# Side-chain swaps in a minibinder against a CoA transferase subunit

The target was the putative succinyl-CoA:3-ketoacid coenzyme A transferase subunit A from the Terrabacteria group.

Target sequence: MAKILSPEEAVKLISSDSSIMIGGFGNIGNPKKMIDLIADTELKNLTIIANDLGTPNVGLGRLVRNRQIKQAIGSYFTYNTEAAELYFEGKLNLKMMPQGTFAESIRAGGCGIGGFYTRVGVGSEVTEGWETKEINGRQYVFVEPIKADFAILRAKKADRLGNLVYERTARNFNPIMATAAKFTIVEVDEIVEPGTFSPEEIVTPFIYVDVIVPVGRGE

Starting minibinder sequence: SEKEIILAFLRALNRHKDSENEATYAMMKIAKKKGVTYEKFEKLKKKAERRYENGDYDKEEIEQ

This is the structural model for those sequences.
């Protein structure tokens, strides 16, 4: 049974030097309130695992400007020119992955898969130094799974147990990240009573959710 | 060389028909490795984008 906390209570659970998966794709399905609260803290040396880092000084871009991030792992960093500049200056480590590979790495982490071989990125500078293997006459690169200390996610609704329902494209990375972290915090528009969801509409079972944060619609 | 940085972008687009974003990643990684500043990288990226848009490249060089 998940705990229900305010955003201000939940942010206190996060520690410096930790790894954090952040749900969302661009500005869709992001845990915006929690991200802003993290930006208001002195948390530092964070490893951020997210599709993107937003744009300069917006959302995760605030953590970039505040120099709270040691490393970012993701697939779409080009919107944040400040992150790119820090990368070139050696002040921010960026591990840039093809988006499908990034998503599958998280899924593998969540289900105990020790890694996988893919043809995506073979010969690319992006995968330089990765293990390779010839399989049936073709080259593959080996991809390691991704796990994190925390996941901070956004869903549309939760019941009081912690079962989650997402809204359309806002689902994005949120469900797989819930499976791949030691401790999962979810912002929701609304909390409902158990039994309100049909079993088939539940996308994330409550066993993956530790904290629910009601933030209301449009947060 | 700066030529190799531009070729990383063009080769990535040719190999995968991937988004310009993934080609930019390949270019960023090699530019960083070669010690190029961010300011210089941005100039090279604009040049690479123009070459791609205009078809101004040697097909055999980008097919590697």
């Amino acid at each position: 049974m998940a705990k229900i906390l305010s955003p201000e209570e939940a942010v206190k659970l996060i520690s410096s030097d930790s790894s954090i998966m952040i749900g969302g794709f661009g500005n869709i399905g992001n845990p915006k309130k929690m991200i802003d609260l993290i930006a208001d803290t002195e948390l530092k040396n964070l490893t951020i695992i997210a599709n993107d880092l937003g744009t300069p000084n917006v959302g995760l871009g605030r953590l970039v400007r505040n120099r709270q991030i040691k490393q970012a792992i993701g697939s779409y960093f080009t919107y944040n020119t400040e992150a790119a500049e820090l990368y070139f200056e050696g002040k921010l480590n960026l591990k840039m992955m093809p988006q499908g590979t990034f998503a599958e790495s998280i899924r593998a982490g969540g289900c105990g898969i020790g890694g996988f071989y893919t043809r995506v990125g073979v010969g690319s500078e992006v995968t330089e130094g990765w293990e390779t293997k010839e399989i049936n006459g073709r080259q593959y690169v080996f991809v390691e799974p991704i796990k994190a200390d925390f996941a901070i996610l956004r869903a549309k609704k939760a019941d009081r147990l912690g079962n989650l329902v997402y809204e359309r494209t806002a689902r994005n990375f949120n469900p797989i990240m819930a499976t791949a972290a030691k401790f999962t915090i979810v912002e929701v528009d609304e909390i409902v009573e158990p039994g309100t969801f049909s079993p088939e509409e539940i996308v994330t079972p409550f066993i993956y959710v530790d904290v629910i944060v009601p933030v209301g619609r449009g947060e | 060389s700066e030529k190799e940085i531009i070729l990383a972008f063009l080769r990535a687009l040719n190999r995968h028909k991937d988004s310009e974003n993934e080609a930019t990643y390949a270019m960023m990684k090699i530019a960083k490795k070669k010690g190029v500043t961010y300011e210089k990288f941005e100039k090279l990226k604009k040049k690479a984008e123009r070459r791609y848009e205009n078809g101004d490249y040697d097909k055999e060089e980008i097919e590697q």

All structures and binding outcomes described here were predicted by a model, and none was measured.

1. The first swap, Y38M, made the modelled interaction weaker than that of the starting design, which remained the incumbent, or best design so far. Tyr38, in the binder's third helix, had rested against the target's Ala84, Glu85 and Phe88. Methionine no longer reached Glu85, and binder Met28 lost touch with Ala84. A flexible chain may cover this helical patch less well than a flat ring.

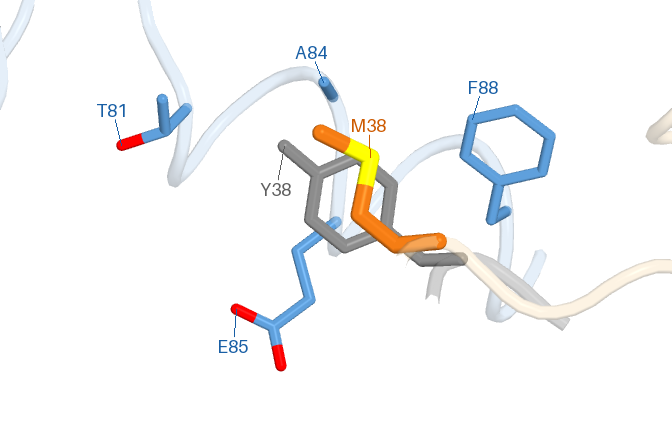
Y38M beside target Ala84, Glu85 and Phe88, with the old side chain in gray, the new one in orange and target residues in blue. Here and below, any dashes link polar atoms that lie close in one sampled model; the text goes by what most predictions agree on, which may be fewer bonds.

2. With Y38L, the predicted interaction also weakened. Leucine kept all of tyrosine's target neighbours, but binder Asn21 and Thr24 lost their contacts with target Thr78, and binder Met28 again left Ala84. Simply being hydrophobic was apparently not enough at position 38.

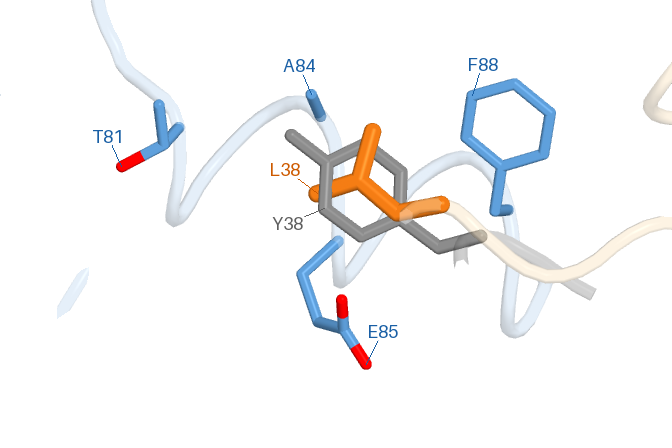
Y38L with target Thr81, Ala84, Glu85 and Phe88.

3. Y25F/A26F/M28L/Y38N left the modelled interaction much weaker. The binder could not be placed reliably on the target, so there were no new contacts to interpret. In the incumbent, Tyr25 had hydrogen-bonded to the backbone of target Ser75, Tyr76 and Phe77, while Met28 lay among target Ala84, Tyr87, Phe88 and Met96. Removing the Tyr25 hydroxyl or reshaping position 28 could have hurt, but no single swap could be blamed.

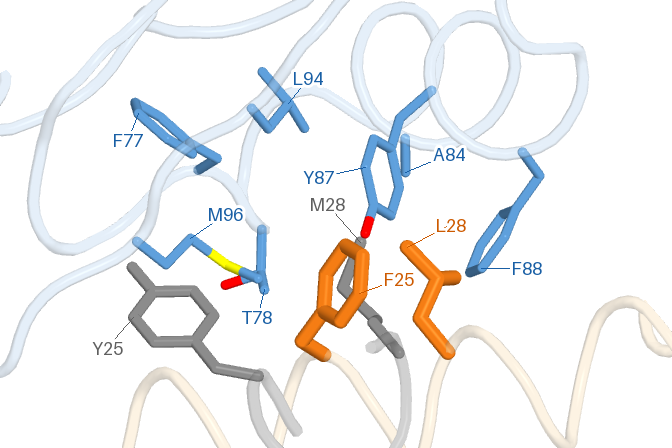
Y25F/M28L among target Phe77, Tyr87, Phe88 and Met96.

4. After A26R, in the binder's second helix, the predicted interaction was essentially unchanged, and the swap was not kept. Arginine preserved alanine's contact with target Glu125 and added a salt bridge to it, while binder Glu22 lost contact with target Pro98. The gain and loss may have cancelled, or the bridge may have been worth little, as is common for charge pairs exposed to water.

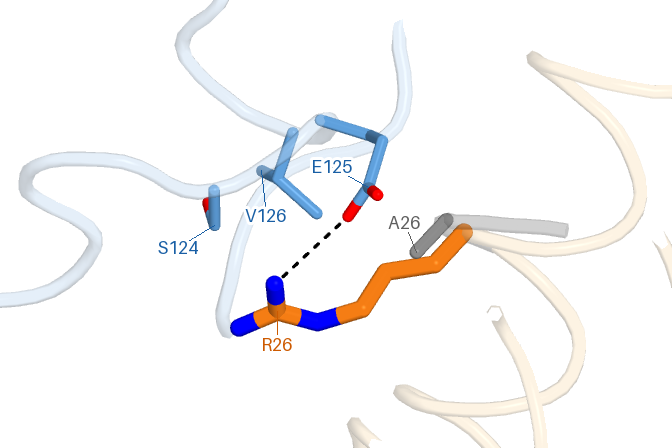
A26R near target Ser124, Glu125 and Val126.

5. F41I, in the third helix, weakened the modelled interaction sharply. Isoleucine still touched target Phe88, as phenylalanine had, and binder Lys32 even gained a hydrogen bond to the backbone of target Tyr87. These contacts did not explain the drop. Perhaps the larger ring fitted Phe88 better or helped brace the binder's own helices.

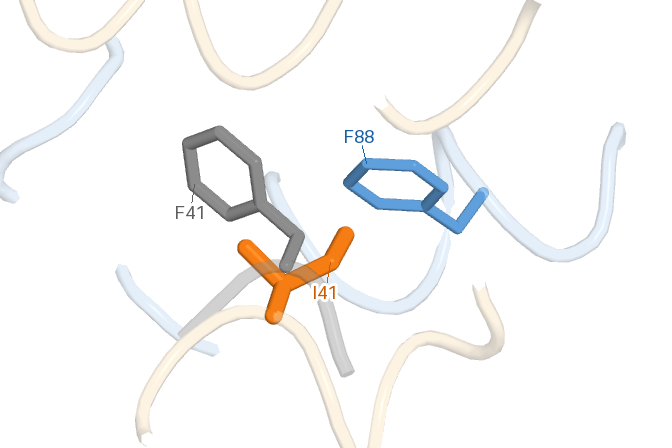
F41I next to target Phe88.

6. Next came F41V, which gave a weaker computed interaction. Valine likewise kept the contact with target Phe88, and the same Lys32 bond appeared on the binder. Both branched replacements had fallen short of the aromatic ring, though the smaller one cost less, so lost volume alone was an unlikely explanation.

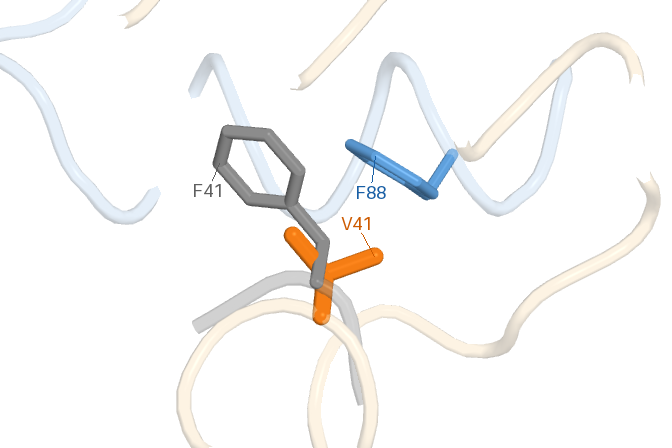
F41V next to target Phe88.

7. S19D strengthened the modelled interaction, and this design became the incumbent. Neither serine nor aspartate made steady target contact from this loop between the first two helices. Elsewhere, binder Arg15 met target Ser124, binder Asn21 met target Met96, and binder Lys32 bonded to the backbone of target Tyr87. The benefit was presumably indirect: aspartate often stabilizes turns and helix starts, and may have adjusted how the second helix sat.

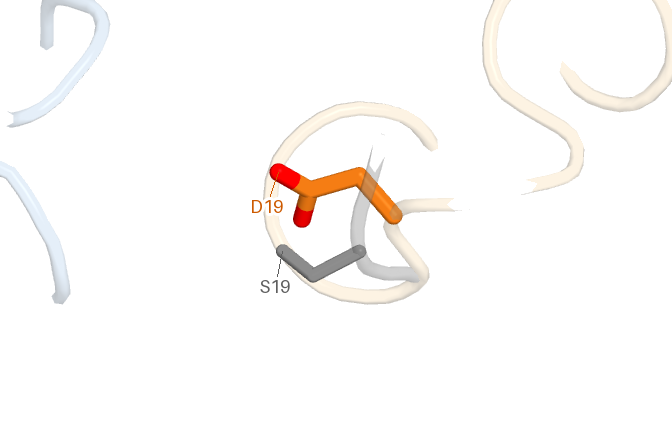
S19D on the binder, with no target residue near enough to be drawn.

8. Y25R produced a weaker predicted interaction than the new incumbent. In that design, binder Tyr25 now hydrogen-bonded to the backbone of target Leu94 and Met96 and lay against Met96 and Val126. Arginine bonded to the target's Ser75 backbone instead and touched Met96 and Met97, while binder Asn21 lost its bonds to target Ser75 and Thr78. The long, charged chain may have disturbed its neighbour while replacing the ring poorly.

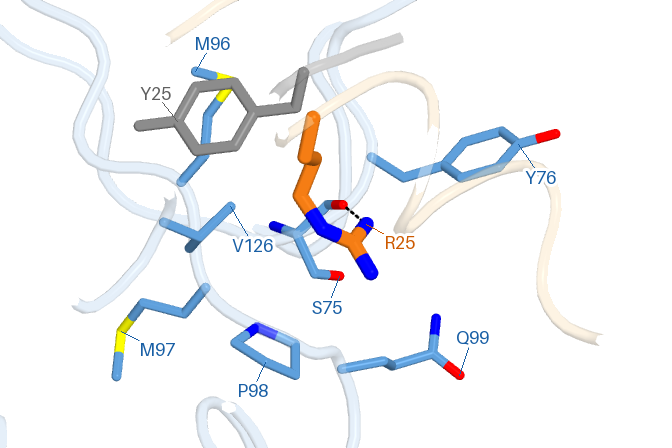
Y25R among target Ser75, Met96, Met97 and Val126.

9. The swap K32F, late in the second helix, weakened the computed interaction. Lysine had both leaned on target Tyr87 and hydrogen-bonded to its backbone. Phenylalanine touched target Tyr87 and Phe88, but its side chain cannot donate a hydrogen bond, and the extra packing apparently did not compensate.

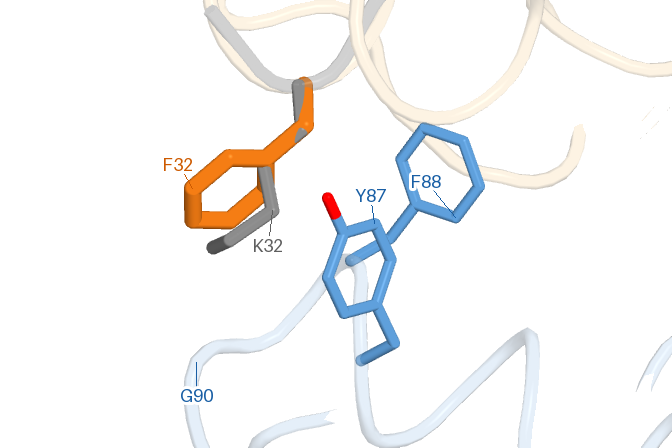
K32F beside target Tyr87, Phe88 and Gly90.

10. When K32L was tried, the modelled interaction again came out weaker. Leucine also reached target Tyr87 and Phe88 without the backbone bond; meanwhile binder Tyr25 gained contact with Tyr87, and binder Asn21 left target Met96. Together, the two swaps suggested that this end of the target helix favors a side chain with a polar, positively charged tip.

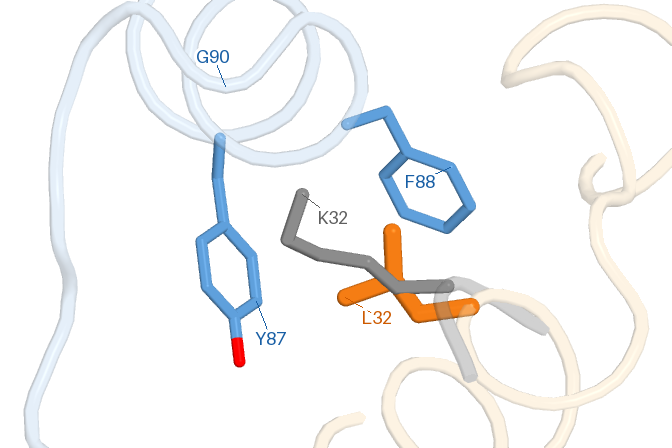
K32L beside target Tyr87, Phe88 and Gly90.

11. N21L/Y25V/M28V/I30R made the predicted interaction far weaker. Leu21 and Val25 still touched the target but lacked the hydrogen bonds of asparagine and tyrosine. Val28 exchanged target Ala84 for Thr78, Arg30 added a salt bridge to target Glu125, and binder Lys32 lost its backbone bond. Losing so much hydrogen bonding was a plausible cause, although this step could not separate the swaps.

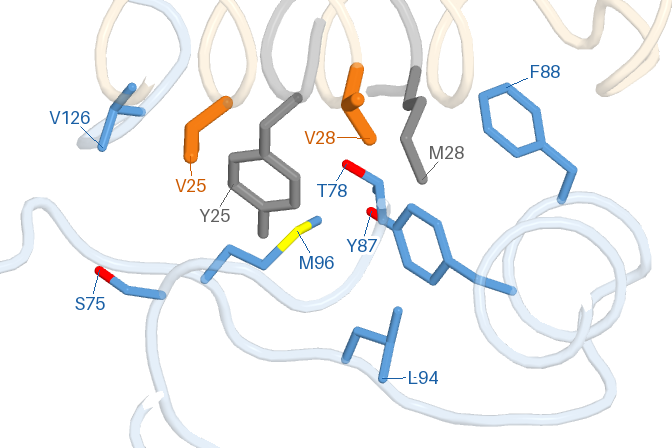
Y25V/M28V with target Thr78, Tyr87, Phe88, Met96 and Val126.

12. With T24N/Y25E/M28L/A31I, the computed interaction weakened greatly, and no trustworthy binding arrangement emerged. In the incumbent, Thr24 had touched target Thr78, Tyr25 had covered target Met96 and Val126, and Met28 and Ala31 had met target Phe88. A charge facing nonpolar residues, or crowding where alanine had fitted, might have contributed.

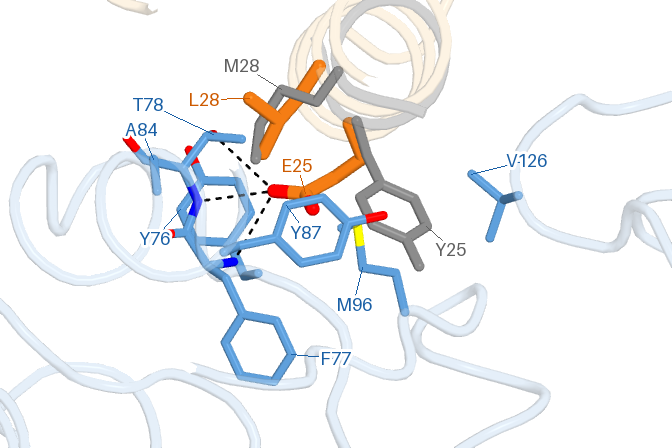
Y25E/M28L with target Tyr76, Ala84, Tyr87 and Met96.

13. Y38K yielded a weaker modelled interaction. Lysine touched target Ala84, Glu85 and Phe88 just as tyrosine had, so the contacts offered no explanation. Methionine, leucine and lysine had now all fallen short here, which pointed to a preference for tyrosine's broad, rigid side chain.

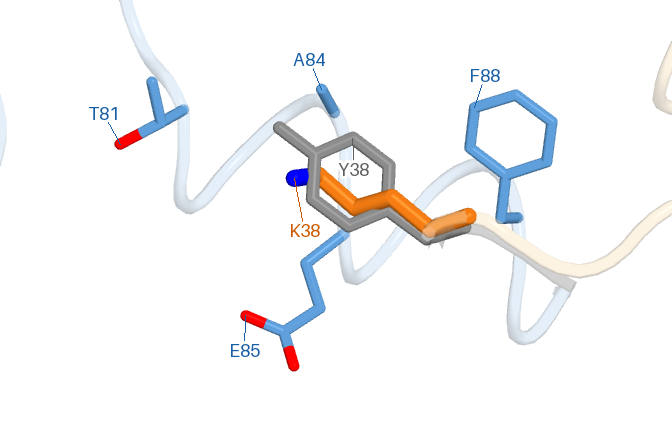
Y38K against target Ala84, Glu85 and Phe88.

14. A8L/H16L/E22M/K59P made the predicted interaction stronger, and all four swaps passed into the incumbent. Binder Glu22 had only grazed the target, whereas Met22 settled against its Met96, Met97, Pro98 and Val126. In the first helix, Leu16 turned a marginal contact with target Ser124 into a steady one; positions 8 and 59 had no steady contact before or after. Matching a nonpolar patch with a nonpolar side chain made E22M an attractive explanation, but it was not tested alone.

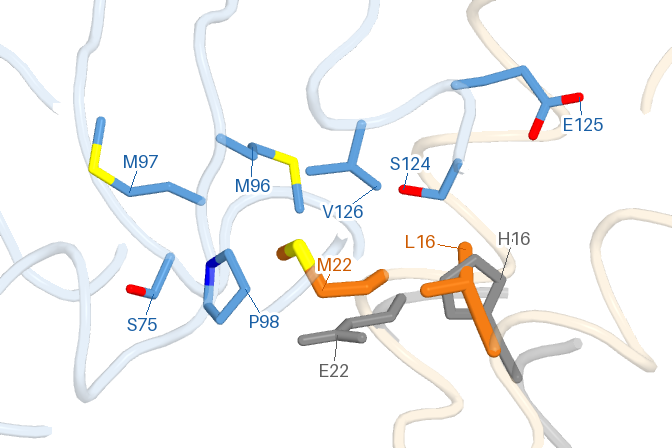
H16L/E22M near target Met96, Met97, Pro98, Ser124 and Val126.

15. Following L16H/K34Y/K40L/E53A, the modelled interaction was weaker. The restored His16 hydrogen-bonded to target Ser124, where leucine had packed, and the other three positions made no lasting target contact in either form. The cost could have come from position 16 or from the effect of removing charges on the binder's own helices.

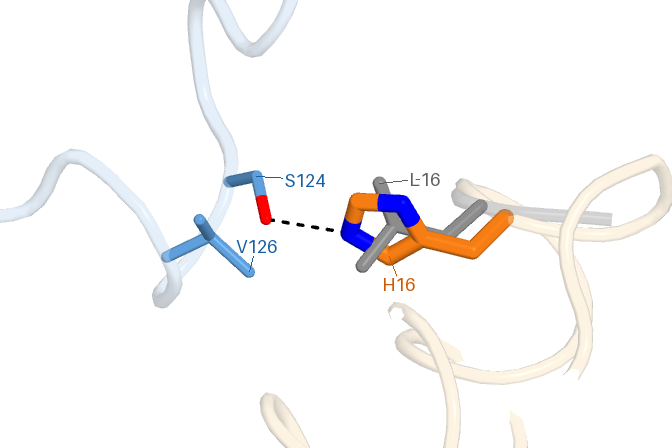
L16H beside target Ser124 and Val126.

16. K29H, in the second helix, weakened the predicted interaction. Lysine had lain along target Glu125 and hydrogen-bonded to its backbone. Histidine merely brushed target Tyr87, Glu125 and Glu128, and binder Tyr25 lost its bond to the backbone of target Met96. The shorter side chain probably lacked the reach to hold this target loop.

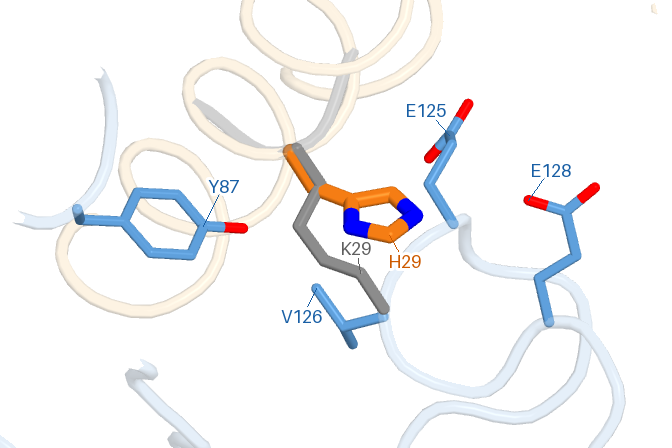
K29H with target Tyr87, Glu125 and Glu128.

17. L16Q left the computed interaction about as strong as before, so the incumbent kept leucine. Glutamine only skimmed target Ser124 and Val126, giving up leucine's steady contact with Ser124 at no clear cost. That contact therefore seemed an unlikely main source of the gain in step 14.

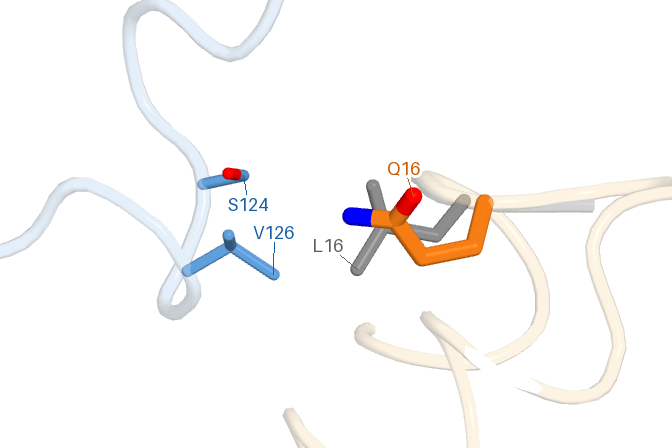
L16Q beside target Ser124 and Val126.

18. A12R/N21S/M22I/K33Q resulted in a weaker modelled interaction. Arg12 formed a salt bridge with target Glu125, but binder Arg15 lost its own bridge to that residue. Ser21 gave up asparagine's bonds to target Ser75 and Thr78, Ile22 no longer reached target Met96 or Met97, and Gln33 lost lysine's salt bridge to target Glu128. Any of these losses could have mattered.

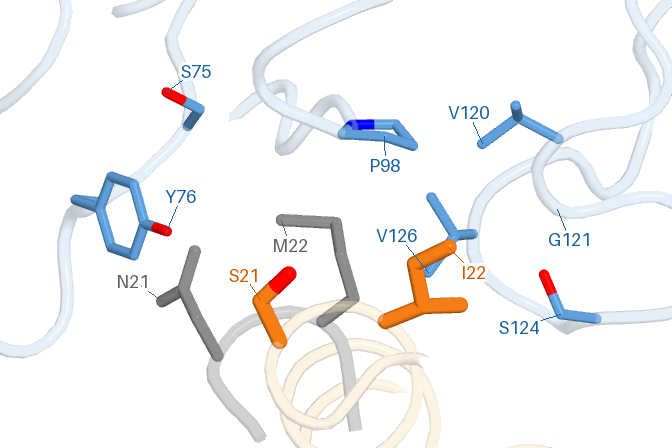
N21S/M22I near target Ser75, Tyr76, Pro98 and Val126.

The best design overall was the incumbent from step 14, carrying A8L/H16L/S19D/E22M/K59P. Its interface was predicted with confidence, and its modelled interaction was much stronger than that of the starting design.

Final minibinder sequence: SEKEIILLFLRALNRLKDDENMATYAMMKIAKKKGVTYEKFEKLKKKAERRYENGDYDPEEIEQ

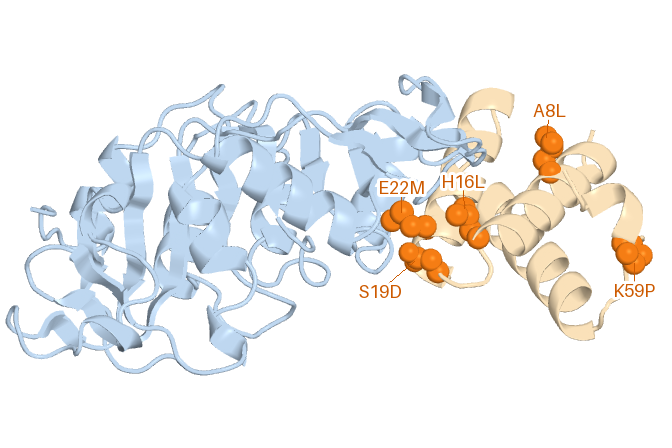
The whole final complex, with the target in pale blue, the binder in pale orange and side chains that differ from the start as orange spheres.

The predictions favored an interface carried by the binder's second helix and flanked by aromatic residues from the third. Binder Met28, Ala31, Tyr38 and Phe41 surrounded target Phe88, and single swaps supported keeping the rings at 38 and 41. The target's nonpolar patch around Met96 and Val126 was best served by binder Tyr25, which combined packing with backbone hydrogen bonds, and probably by a long hydrophobic side chain at 22.

Among polar residues, the predictions favored lysines at binder positions 29 and 32, long enough to bond to the target backbone, and aspartate at loop position 19, despite its lack of steady target contact. Binder Asn21 and Lys33 also looked worth keeping, though they were only changed in groups. Swaps to avoid were those that replaced the interface rings with non-aromatic chains, traded backbone hydrogen bonds for hydrophobic bulk, or altered positions 25 and 28 together within larger sets. New salt bridges to target Glu125 never came with a predicted gain.